The target was a DinB family protein from Paenibacillus, with the sequence: MSAELEPLLVVFKEWVEFARSLQEQSEDIWNSSLEEGKWTIKDIVCHIMLWDKYFYEEAVHKMATGQPVALELGDFDEFNKQAMVYAKTISIQELVDKAVFYREAIISDIRTMPAHVIEQNSKDPSNKFNLTEYLHDFIWHDQHHINPIKDFLN

The starting design was a 90-residue minibinder: MAKFKDLSPEEQEKFLEELEEYHEKLDKLFSQFIKDLKEEVEEAKKAGDPDEVDYLEIRLRNAEYVAKHTMRKLEGKIFMYSIFVADRNQ

Predicted starting complex, target first:
Amino acid sequence: MSAELEPLLVVFKEWVEFARSLQEQSEDIWNSSLEEGKWTIKDIVCHIMLWDKYFYEEAVHKMATGQPVALELGDFDEFNKQAMVYAKTISIQELVDKAVFYREAIISDIRTMPAHVIEQNSKDPSNKFNLTEYLHDFIWHDQHHINPIKDFLN
Amino acid sequence: MAKFKDLSPEEQEKFLEELEEYHEKLDKLFSQFIKDLKEEVEEAKKAGDPDEVDYLEIRLRNAEYVAKHTMRKLEGKIFMYSIFVADRNQ
């Protein structure tokens, strides 16, 4: 594992504790929209969880197991619509369990990945997926969603 | 600040559109340049000039490498920015 990534992983893992903390909230709160016509808290958690599942299965775990990473541009509005559909079918408990599972799986793979695998990923300019850039981008993405939820719960 | 993450949703969408247009333009330019080099390699082969063939094949491989590097890096940025633009109405 590259020691220079550890500060990023510490911040990236903060999502786990936040998702667990939301279990203290009522089902009515989980089903509340932050603003009329916007996503509910449950939708947002599901959205982040499904991106973690995607990046775990299609990128991070493939790197960790020596498989090539090939990310294809898709209809991400449709991805988001499917996340809202899924949110209606999954219990809050199962959703939190999956959110924790996928985030911890990503972190575990990065922590156990040999440093040379990480270094080769950053050195190969033809890679669409850069692990360090991914961590920076999704730390920001978490805060983009978490901060409005925190404001709503205050 | 000019960072993508600090732009308004409308500015982010416009930036992504411009980036996609730039990607398309570069793809066409690199493709044409590589096609022209491939034709030069074939002409040198027909002329029976093995030193010229070796020189042009090195140039072709370098051009293909530079094109691939440039295009893949740009595609990675378009991929990530498309995720964030899709969030604009959350």

The site on the target comprised an aromatic helical surface (W51, Y54, F55, F76, Y134, F138 and W140), a histidine cluster (H47, H141 and H145), the acidic residues D77, E133 and D137, and several loops, including one from D124 to F129. The binder engaged it mainly through its second helix. Each variant was compared with its parent, the best design at that point. All structures and binding outcomes described here were computed, and none was measured.

## Variant 1: H69L, M80D, F84P

The H69L/M80D/F84P variant was predicted to bind the target far worse than the parent. In the parent, binder H69 lay against target P125, M80 against F55 and Y134, and F84 against D137, F138, W140 and H141. The variant could not be placed reliably. A carboxylate among aromatic rings and a proline within the helix were both plausible causes.

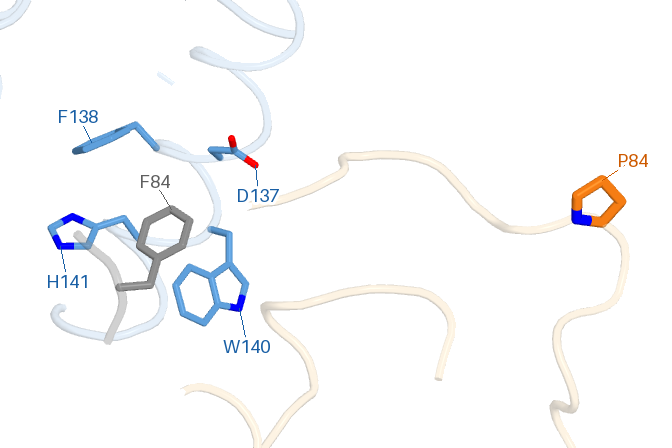
F84P overlaid on the parent's pose, with the old side chain in gray, the new one in orange, and target D137, F138, W140 and H141 in blue. These views use one predicted model apiece and draw its polar contacts as dashes; the description keeps to bonds found in a majority of the models.

## Variant 2: K5R, I78V, S82E

The K5R/I78V/S82E variant looked, in the prediction, like a worse binder than the parent. Binder K5 had rested on target W140 and S82 on F76, while I78 only grazed L73. No dependable pose emerged. S82E, which brought a charge beside an aromatic ring, was the least conservative substitution, but its effect was not isolated.

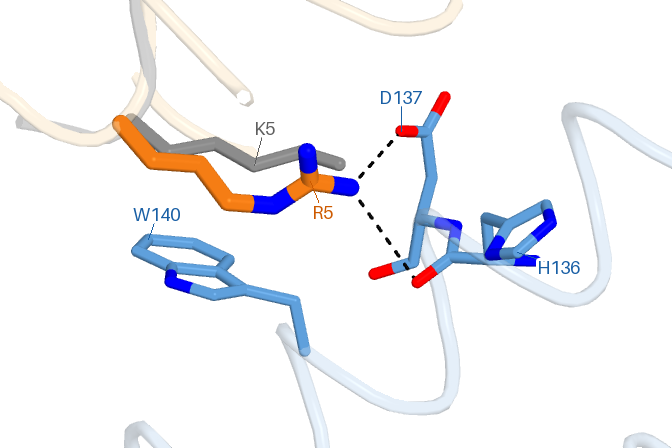
K5R beside target H136, D137 and W140.

## Variant 3: G76D, Q90H

The G76D/Q90H pair was predicted to be strongly affinity-reducing. Binder G76 had made glancing contact with target K128, and the terminal Q90 had lain against W39. The variant's binding mode was uncertain. Aspartate may have needed room that glycine had left free, or histidine may have fitted poorly against W39.

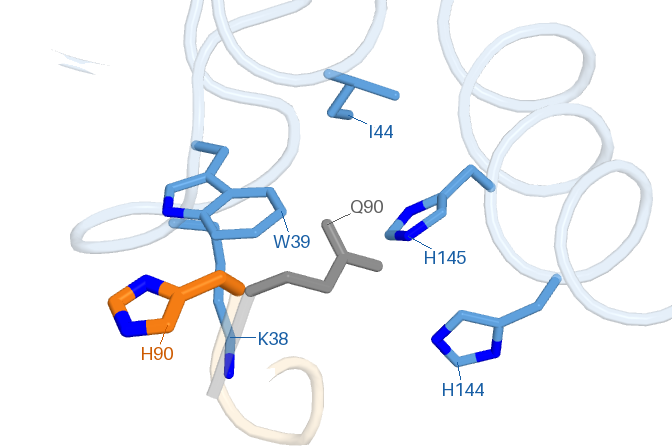
Q90H with target K38, W39, I44, H144 and H145.

## Variant 4: R72W, I83Y, A86R

With R72W, I83Y and A86R, the modelled association deteriorated sharply. Binder R72 had contacted target S126 and K128, and I83 had nestled among W51, F55, F76 and F138. Binder A86 had touched target F76 and hydrogen-bonded through its backbone to N80. No convincing complex was obtained, possibly because the larger side chains at 83 and 86 overfilled a closely fitted surface.

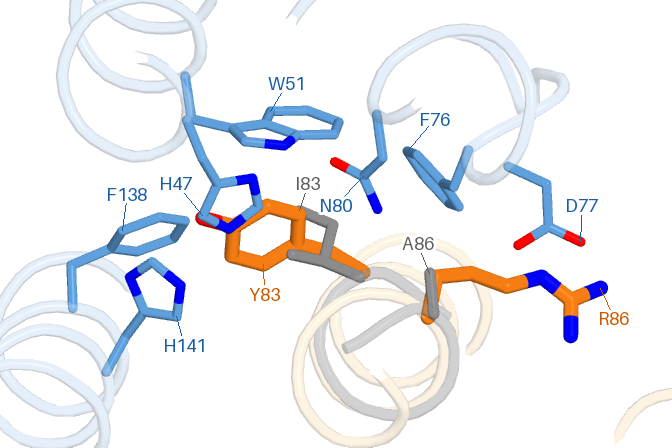
I83Y and A86R among target residues including W51, F76, N80 and F138.

## Variant 5: E75Q, G76D

The computed effect of E75Q and G76D on binding was strongly negative. Binder E75 had formed a salt bridge with target K128, which neutral glutamine could not reproduce. The neighbouring aspartate evidently did not compensate, and the pose was unresolved. This second loss with G76D cast suspicion on that substitution, although both variants carried another change.

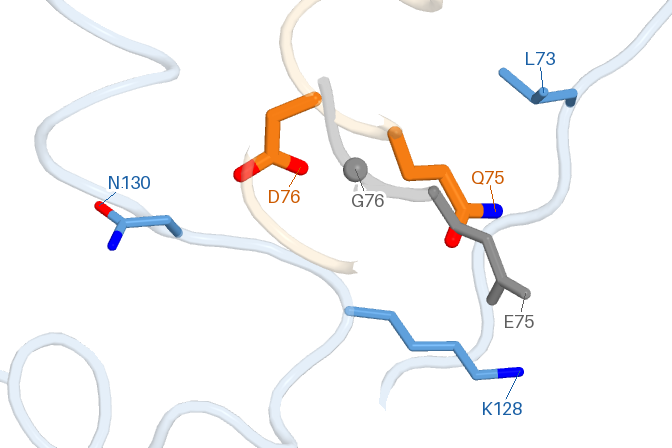
E75Q and G76D near target L73, K128 and N130.

## Variant 6: K73R, R88N, N89R

The K73R/R88N/N89R variant was predicted to bind the target better than the parent. Binder position 73 exchanged a salt bridge with target E133 for packing against P125. Position 88 lost a marginal contact with target D77, which now formed a salt bridge with R89. Elsewhere, binder R72 gained a hydrogen bond to the target's S126 backbone and Q90 reached N80, while A86 lost its bond to N80. The new interactions may together have outweighed those lost. All three substitutions were carried forward.

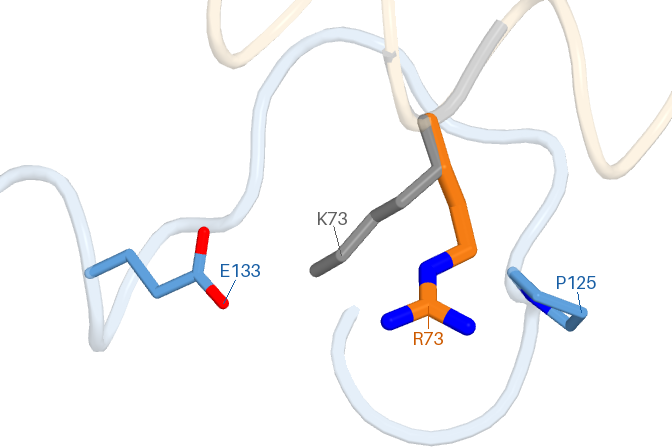
K73R with target P125 and E133.

## Variant 7: R73W, F79T

As modelled, the R73W/F79T variant looked like a far worse binder than its new parent. Binder W73 kept the contact with target P125. However, F79 had spanned target Y54, F55, L71, E72, L73 and F76, whereas threonine reached only L73 and F76. Binder H69 also traded packing on target P125 for a hydrogen bond to S126, and M80 gained contact with D137. The loss of the ring's broad hydrophobic coverage was the likeliest explanation.

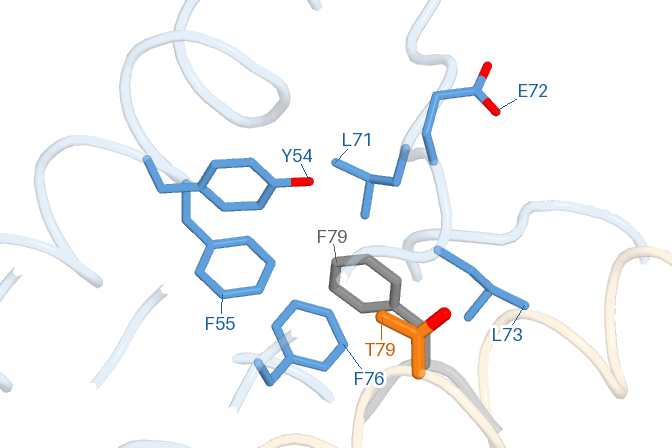
F79T against target Y54, F55, L71, E72, L73 and F76.

## Variant 8: H69K, M80E

The prediction classed H69K with M80E as strongly affinity-reducing. Binder H69 had lain on target P125 and S126, and M80 among F55, F129 and Y134. The variant had no well-defined placement. Glutamate approaches methionine in length, so the cost of burying a charge seemed a better explanation than size, although K69 may have contributed.

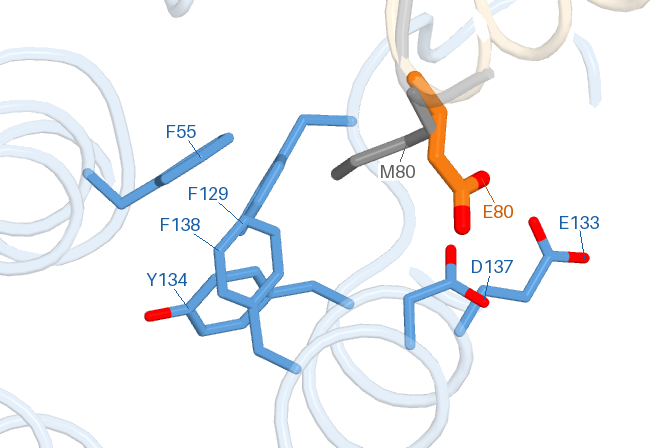
M80E overlaid on the parent's pose, with target residues including F55, F129 and Y134.

## Variant 9: K5E, M80H, S82P

With K5E, M80H and S82P, the predicted association weakened greatly, and the binder adopted a different pose. Binder position 5 lost target W140, H80 left the aromatic patch and made a backbone hydrogen bond to D137, and P82 only brushed F76, F138 and H141. Helix distortion by proline and the loss of methionine's flexible, nonpolar packing could each have driven the shift.

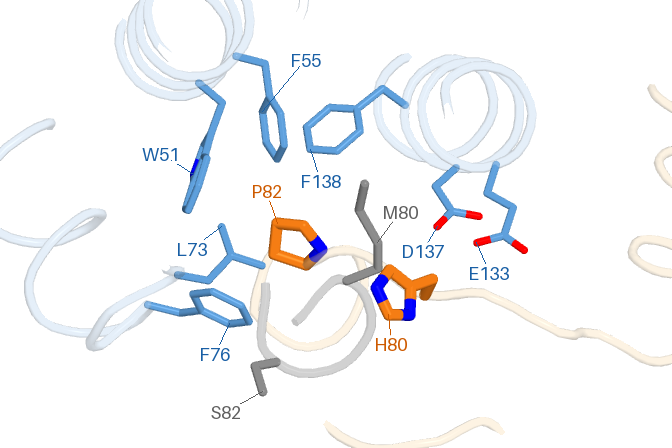
M80H and S82P with target residues including F55, F76, D137 and F138.

## Variant 10: M1K, H69F, R72T

The effect of M1K, H69F and R72T on predicted binding was negative. Binder position 1 lost its contact with target D137, and F69 retained P125 but not S126. Binder T72 hydrogen-bonded to the target backbone at P125 rather than S126, and lay along P125 to K128. Because the loop remained well engaged, the contacts did not clearly explain the decline.

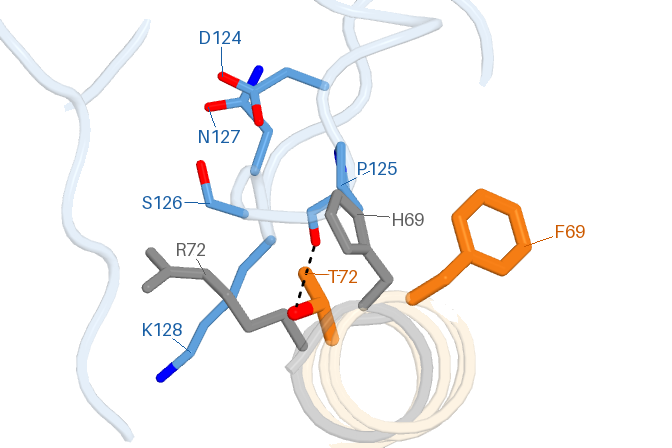
R72T and H69F along the target loop from D124 to K128.

## Variant 11: R73K, M80D, F84P

The R73K/M80D/F84P variant was computed to bind far worse than the parent. Binder R73 had touched target P125, while M80 and F84 had covered aromatic residues including F55, Y134, F138 and W140. As in variant 1, no reliable pose was found. The shared M80D/F84P pair was therefore the probable cause, although its members could not be separated.

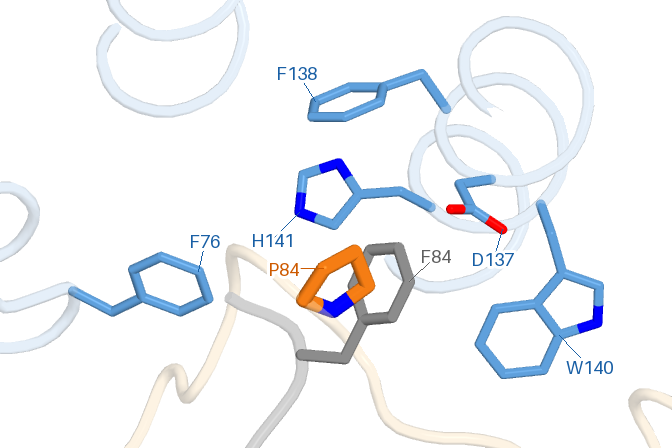
F84P beside target F76, D137, F138, W140 and H141.

## Variant 12: K68E, H69F, R89N

The K68E/H69F/R89N variant looked like a better binder than the parent in the prediction. Binder K68 had lacked a stable contact in this parent, whereas E68 settled against target P125 and S126. Binder F69 touched P125, the restored N89 replaced the salt bridge to target D77 with a hydrogen bond, and R72 lost its bond to the S126 backbone. Added packing around the proline may have helped, but H69F had also appeared in the poorer variant 10 and so did not ensure a gain. This variant became the parent.

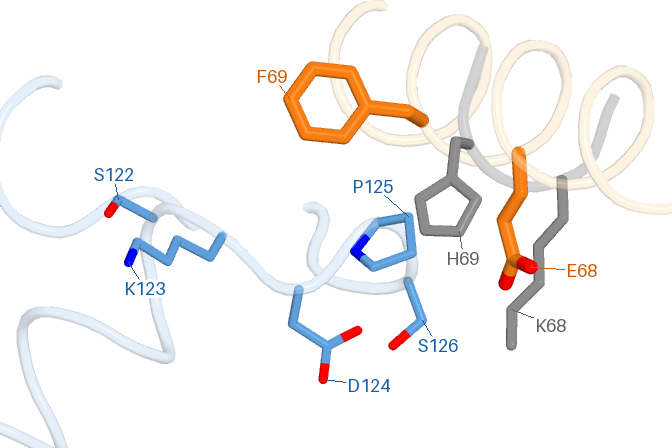
H69F and K68E beside target residues S122 to S126.

## Variant 13: Y65F, E68I, R72W

The Y65F/E68I/R72W combination was predicted to be affinity-reducing. Binder Y65, E68 and R72 had all contacted target P125, and the latter two also S126. Afterwards, F65 and I68 made no persistent contact, and W72 kept only target K128. More hydrophobic side chains thus seemed to fit this largely polar loop less well.

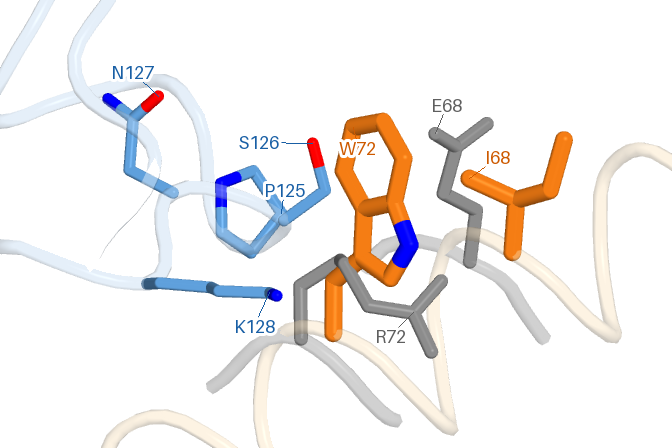
R72W and E68I with target P125, S126, N127 and K128.

## Variant 14: Y65M, F84L, D87N

With Y65M, F84L and D87N, the computed association deteriorated severely. Binder Y65 had rested on target P125, F84 had lain against D137, F138, W140 and H141, and D87 had hydrogen-bonded to H47, H141 and H145. The variant's position could not be established. Leucine lacks a flat ring, and asparagine replaces a charged acceptor with a neutral amide, so either apparently mild change could have been costly.

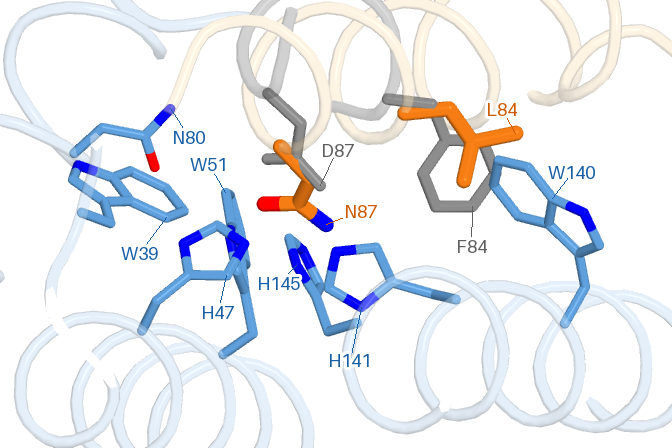
D87N and F84L overlaid on the parent's pose, with target residues including H47, W140, H141 and H145.

## Variant 15: Q12R, K77R

The predicted effect of Q12R and K77R on binding was positive. In the binder's first helix, Q12 had made no lasting contact, whereas R12 lay against target W140. Binder R77 kept the lysine's salt bridge with target E133 and added another with D137. Arginine's flat guanidinium group can both stack on rings and bridge carboxylates, so either substitution may have contributed. Both were retained.

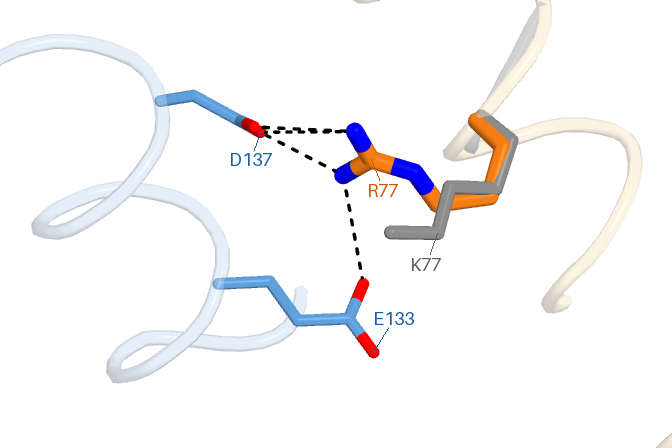
K77R with target E133 and D137.

## The resulting design and the target's preferences

Variant 15 was the best design overall and was predicted to bind far better than the start. It carried Q12R, K68E, H69F, K73R, K77R and R88N, giving the sequence: MAKFKDLSPEEREKFLEELEEYHEKLDKLFSQFIKDLKEEVEEAKKAGDPDEVDYLEIRLRNAEYVAEFTMRRLEGRIFMYSIFVADNNQ

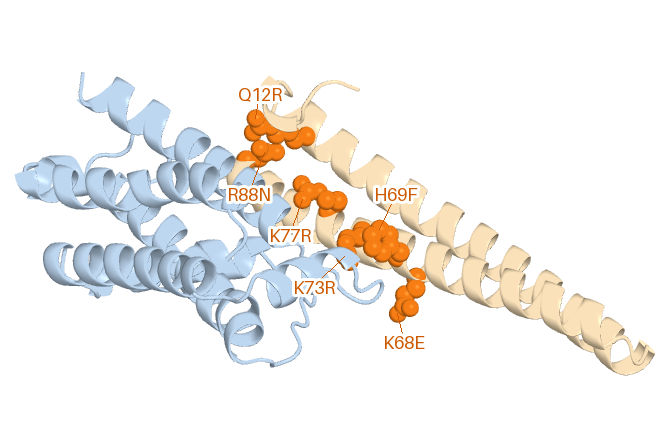
The final complex, with the target in pale blue, the binder in pale orange, and side chains that differ from the start as orange spheres.

The predictions favored a hydrophobic core on the binder's second helix, facing the target's aromatic surface: rings at F79 and F84, a flexible nonpolar chain at M80 and a branched one at I83. Small residues at 76, 82 and 86 accompanied this core, with carboxylates at 75 for target K128 and at 87 for the histidine cluster. These preferences were inferred from combined substitutions, since none was tested alone.

Predicted gains arose around that core. The best design presented arginines at 12 for target W140 and at 77 for E133 and D137, while its R73 hydrogen-bonded to the target backbone at N121, S122, D124 and N127. Binder Y65, E68, F69 and R72 covered the P125 loop with mixed aromatic and polar chemistry. The predictions disfavored variants that put proline in the second helix, placed an acid at 76, 80 or 82, enlarged 83 and 86, removed the ring at 79 or 84, replaced R72, or neutralized E75 or D87.